Scientist: The target is bacterial hydroxymethylpyrimidine kinase: MRYNALSIAGTDPSGGAGIQADLKTFSALGVYGTTVMTALVAQNTCGVHSVYDLSPDFVAAQLDAVLSDVRIDSAKIGMLSNASIIDVVCDKLQQYPIPFVVLDTVMLAKSGDPLLQPDAIDKMFTQLLPPR

The starting antibody Fv, numbered sequentially along each chain, is: VH: QVQLTESGPGLVAPSQSLSITCTVSGFSLSKHSMHWVRQPPGKGLEWLVVIYSMGSARYNSALKSRLSISKDNSKSQVFLKMNSLQTDDTAMYYCARSDSFDYWGQGTTLTVSS VL: DIELTQSPATLSVTPGDSVSLSCRASQSISNNLHWYQQKSHESPRLLIKYMFERESGIPSRFSGSGSGTDFTLSINSVETEDFGMYFCQQIYDYPYTFGGGTKLEIK

Colleague: The structures are modeled, so every binding effect is a prediction rather than a measurement.

Scientist: Do tyrosine in place of heavy-chain Arg58 and tryptophan in place of light-chain Tyr92 favor or disfavor binding?

Colleague: They strongly disfavor predicted binding. Originally, Arg58 in CDR-H2 forms a salt bridge with target Asp87, and Tyr92 in CDR-L3 rests against target Asn82. The variant has no reliable pose. Losing the charge pair may matter, but neither mutation is isolated.

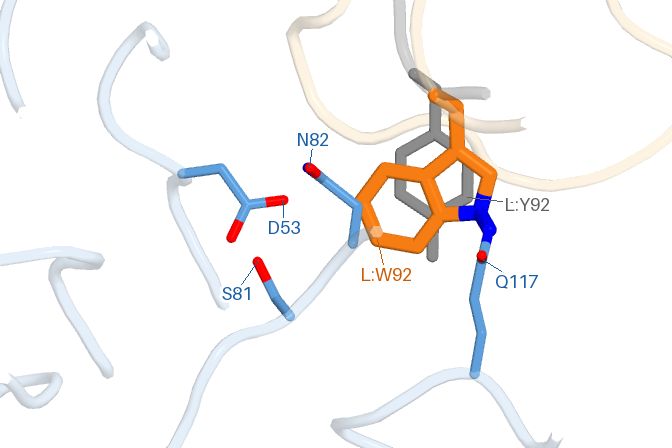
Tryptophan in place of light-chain Tyr92 near target Ser81 and Asn82, with the old side chain gray, the new orange and target residues blue. Only one of the repeated predictions is pictured each time, with dashes for its possible hydrogen bonds; a bond that most other predictions lack is treated as absent in the text.

Scientist: Should I worry about alanine in place of light-chain Ser30 and glutamate in place of light-chain Tyr92?

Colleague: No, predicted binding stays about level. Ala30 loses serine's hydrogen bond to the target Val51 backbone, and Glu92 puts negative charge near target Asp53. New hydrogen bonds may compensate: Glu92's backbone to target Ala83, and light-chain Ile91's backbone to target Ser84.

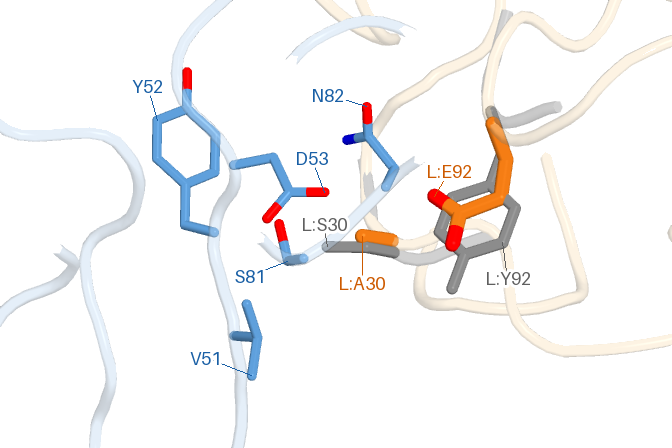
Alanine and glutamate in place of light-chain Ser30 and Tyr92, near target Val51, Asp53 and Asn82.

Scientist: Does binding rise with leucine in place of heavy-chain Tyr52?

Colleague: No, it is predicted to fall. Both side chains lie against target Asp87 and Asp91, but nearby heavy-chain Met54 loses its backbone hydrogen bond to Asp91, perhaps because the loop shifts in this setting.

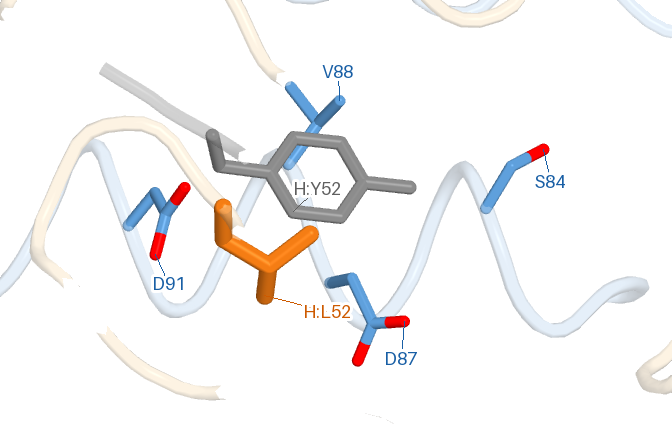
Leucine in place of heavy-chain Tyr52, near target Asp87 and Asp91.

Scientist: Is tryptophan in place of heavy-chain Asp99 favorable or unfavorable?

Colleague: Favorable, by prediction, and this variant becomes the incumbent. In CDR-H3, aspartate packs only against target Pro56, whereas tryptophan also covers target Asp57, Ser84 and Val88. Its broad ring probably suits this partly nonpolar patch. Heavy-chain Ser100 loses its hydrogen bond to Asp57, while light-chain Ile91 and Tyr92 gain bonds to target Ser84 and Ser81, respectively.

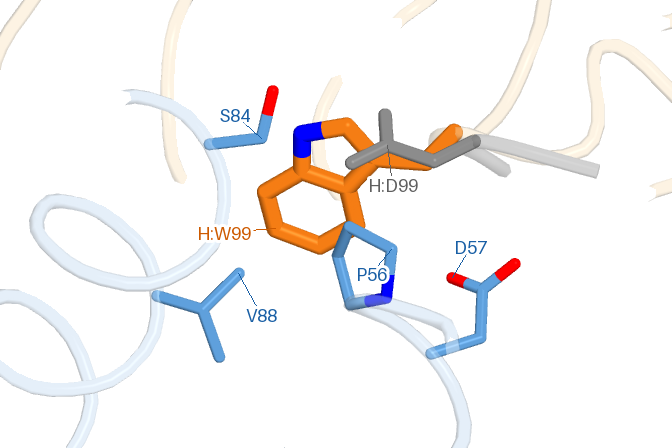
Tryptophan in place of heavy-chain Asp99, with target Pro56, Asp57, Ser84 and Val88.

Scientist: I'm worried arginine in place of heavy-chain Trp99 might wreck binding. Should I be?

Colleague: Yes, predicted binding is far worse, and no dependable pose emerges. Arginine could in principle pair with target Asp57, but a flexible, charged chain seems a poor substitute for a ring against target Pro56 and Val88.

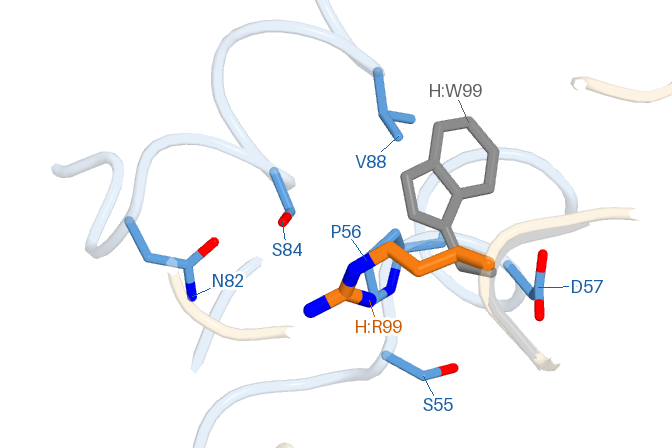
Arginine in place of heavy-chain Trp99, overlaid on the earlier pose near target Pro56, Asp57 and Val88.

Scientist: Take isoleucine in place of heavy-chain Met54, asparagine in place of heavy-chain Ser100, arginine in place of light-chain Tyr92 and phenylalanine in place of light-chain Tyr94. Does binding rise?

Colleague: No, it falls sharply in the prediction. In the incumbent, Met54 lies along target Asp91, Gln94 and Gln95, Ser100 grazes target Asp57, and Tyr92 bonds to the target Ser81 backbone. Tyr94 hydrogen-bonds to target Asp87, which phenylalanine's ring cannot do. With several mutations and an uncertain pose, the cause is unresolved.

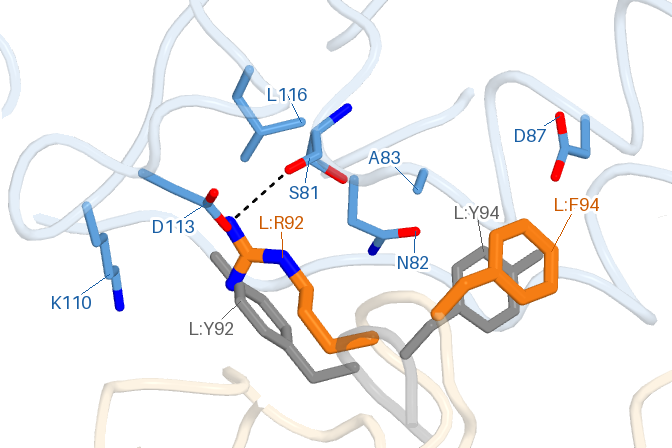
Arginine and phenylalanine in place of light-chain Tyr92 and Tyr94, near target Ser81, Asn82, Ala83 and Asp87.

Scientist: How do asparagine in place of heavy-chain Arg58 and arginine in place of light-chain Asn31 affect binding?

Colleague: They disfavor it in the model. Arg31 preserves asparagine's packing on target Tyr52 and hydrogen bond to the target Asp53 backbone. Shorter, neutral Asn58 hardly reaches target Asp87, so the lost salt bridge is the likelier explanation, though unproven.

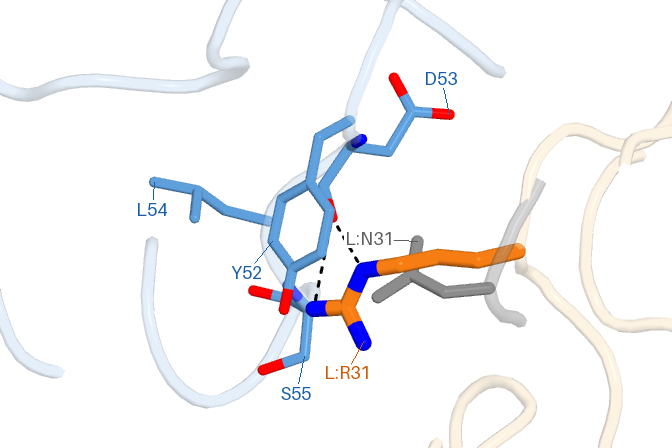
Arginine in place of light-chain Asn31, near target Tyr52 and Asp53.

Scientist: Are leucine in place of heavy-chain Tyr52 and threonine in place of heavy-chain Ser53 cause for concern?

Colleague: No, they should enhance predicted binding, and both carry forward. Leu52 keeps the packing on target Asp87 and Asp91. Thr53 retains serine's hydrogen bond to Asp91 and adds one from its backbone. Heavy-chain Trp99 gains a backbone bond to target Asp57, while light-chain Ile91 and Tyr92 lose their recent bonds. Leucine alone fared worse before Trp99 arrived, so its effect may depend on context.

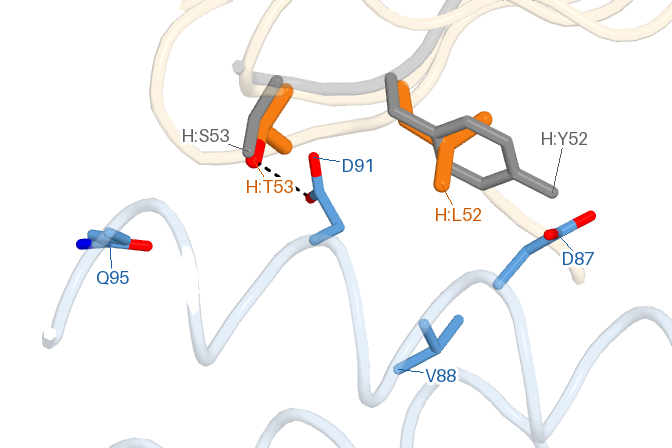
Leucine and threonine in place of heavy-chain Tyr52 and Ser53, near target Asp87, Val88 and Asp91.

Scientist: Does binding rise with tryptophan in place of light-chain Tyr94?

Colleague: No, the prediction stays roughly flat. Tyrosine packs against target Ala83 and hydrogen-bonds to target Asp87, while tryptophan only brushes them. Light-chain Ile91 and Tyr92 regain their bonds, and Ile91 reaches target Pro56, possibly offsetting the loss.

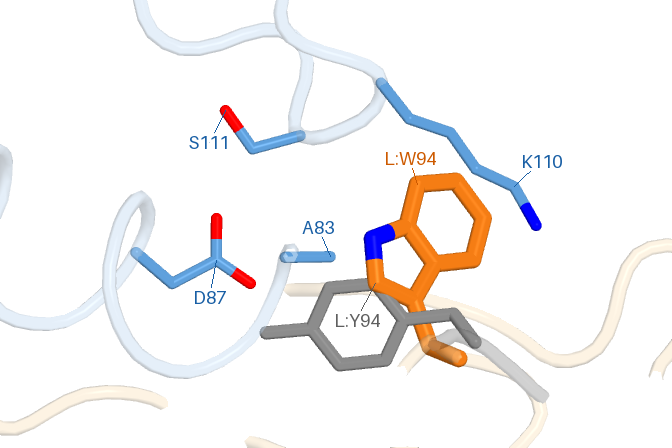
Tryptophan in place of light-chain Tyr94 near target Ala83 and Asp87, with the old binder overlaid on the new pose.

Scientist: Does tryptophan in place of light-chain Tyr92, on its own, help or hurt?

Colleague: Neither, by prediction, so the incumbent stays. The larger ring extends from target Asn82 to Ser81, and its backbone bonds to target Ala83. Light-chain Ser30 gains a hydrogen bond to target Asp53, but light-chain Asn32 loses its own, and heavy-chain Trp99 loses its bond to target Asp57. These changes apparently cancel.

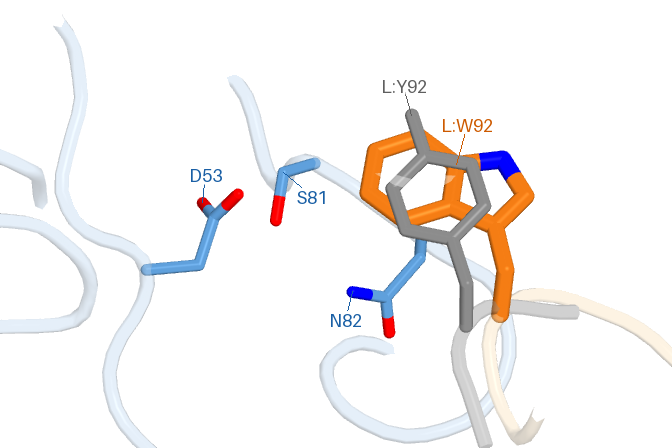
Tryptophan in place of light-chain Tyr92, with target Asp53, Ser81 and Asn82.

Scientist: Should I worry about asparagine in place of heavy-chain Leu52, glutamine in place of heavy-chain Ser56, leucine in place of heavy-chain Ser100 and valine in place of light-chain Phe52?

Colleague: Yes, binding is predicted to worsen greatly. Asn52 trades packing for a hydrogen bond to target Asp91, and Gln56, like serine, only skims the target. Leu100 loses a backbone bond to target Asp57, and small Val52 gives up the aromatic contact with target Tyr52. Heavy-chain Met54 and Trp99 also lose backbone bonds. No single mutation can be blamed.

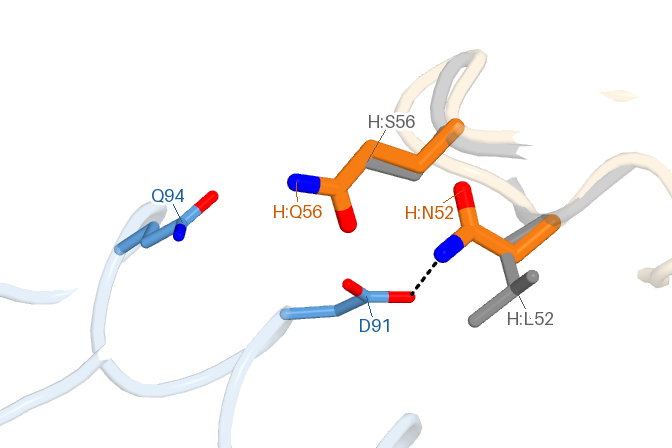
Asparagine and glutamine in place of heavy-chain Leu52 and Ser56 near target Asp91 and Gln94, with the old binder overlaid on the new pose.

Scientist: Does binding rise with asparagine in place of heavy-chain Ser56?

Colleague: Yes, it rises in the model, giving a new incumbent. Serine scarcely meets target Gln94, whereas asparagine hydrogen-bonds to both target Asp91 and Gln94. Its amide seems to have the right reach, since the longer glutamine made neither bond, albeit among other mutations.

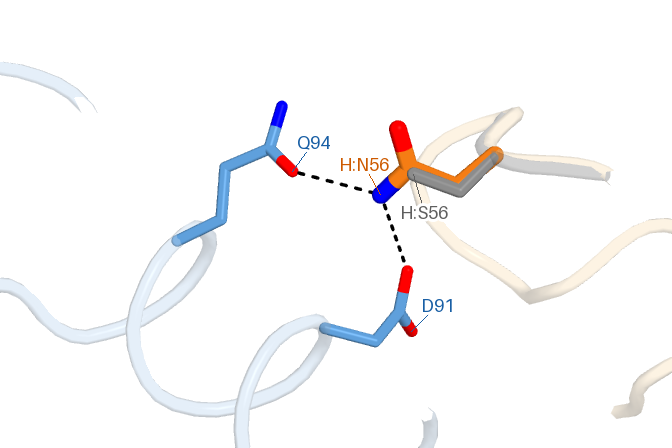
Asparagine in place of heavy-chain Ser56 near target Asp91 and Gln94, with the old binder overlaid on the new pose.

Scientist: Consider tyrosine in place of heavy-chain Thr53 and, on the light chain, asparagine in place of Tyr50, glutamine in place of Tyr92 and asparagine in place of Tyr96. Favorable or unfavorable?

Colleague: Predicted binding is favored, and all four carry forward. Tyr53 gives up threonine's side-chain bond to target Asp91 but keeps the backbone one, and spreads across target Ala60, Val88, Asp91 and Lys92. Gln92 swaps packing on target Asn82 for a bond to the target Ser81 backbone. Asn50 loses packing on target Ser55, and Asn96 a hydrogen bond to target Ser84. The new ring may outweigh those losses, but its contribution isn't isolated.

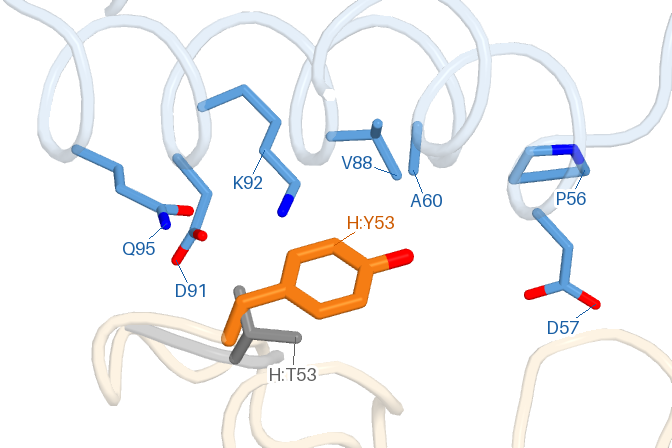
Tyrosine in place of heavy-chain Thr53, with target Ala60, Val88, Asp91 and Lys92.

Scientist: Might threonine in place of heavy-chain Trp99 wreck binding?

Colleague: Yes, predicted binding drops steeply. Threonine still touches target Pro56 and Asp57, and even adds a hydrogen bond to Asp57, but loses target Ser84. Heavy-chain Leu52 and Met54 also lose packing on target Val88 and Gln94, respectively. An extra polar bond apparently cannot replace the ring's coverage.

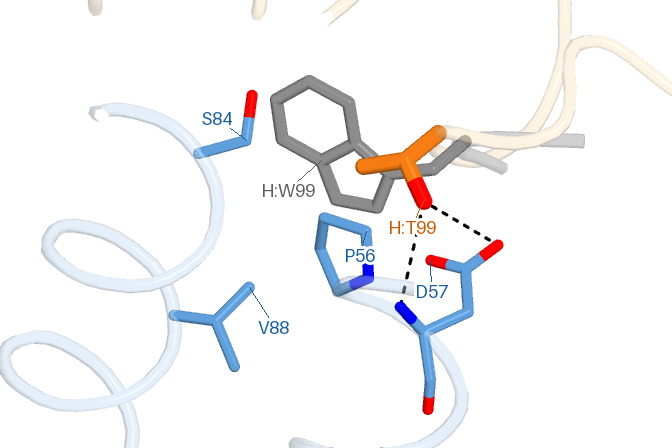
Threonine in place of heavy-chain Trp99, with target Pro56, Asp57, Ser84 and Val88.

Scientist: Which design is best overall?

Colleague: The incumbent, with heavy-chain Leu52, Tyr53, Asn56 and Trp99 and light-chain Asn50, Gln92 and Asn96. Its interface is confidently modeled, and predicted binding is far better than at the start: VH: QVQLTESGPGLVAPSQSLSITCTVSGFSLSKHSMHWVRQPPGKGLEWLVVILYMGNARYNSALKSRLSISKDNSKSQVFLKMNSLQTDDTAMYYCARSWSFDYWGQGTTLTVSS VL: DIELTQSPATLSVTPGDSVSLSCRASQSISNNLHWYQQKSHESPRLLIKNMFERESGIPSRFSGSGSGTDFTLSINSVETEDFGMYFCQQIQDYPNTFGGGTKLEIK

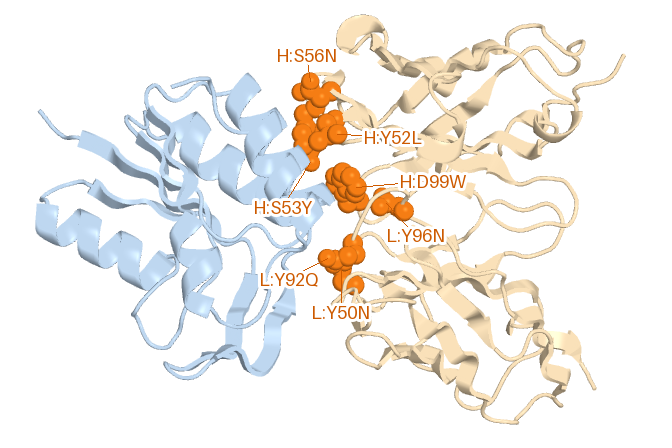
The final complex, with the target pale blue, the binder pale orange and side chains that differ from the start as orange spheres.

Scientist: What does this target want from a binder?

Colleague: The predictions favor a large aromatic at heavy-chain 99, over target Pro56, Asp57 and Ser84. Along the target helix bearing Asp87 and Asp91, they favor an amide at heavy-chain 56 and, less certainly, leucine at 52 together with an aromatic at 53, methionine at 54 and a positive charge at 58. Heavy-chain 53 and 54 hold Asp91 through backbone bonds.

On the light chain, Asn31, Asn32 and Phe52 hold target Tyr52 and Asp53, while 92 and 94 appear more tolerant. Avoid small or charged residues at heavy-chain 99, and be wary of removing heavy-chain Arg58 or shrinking light-chain Phe52, though those mutations fared poorly only alongside others.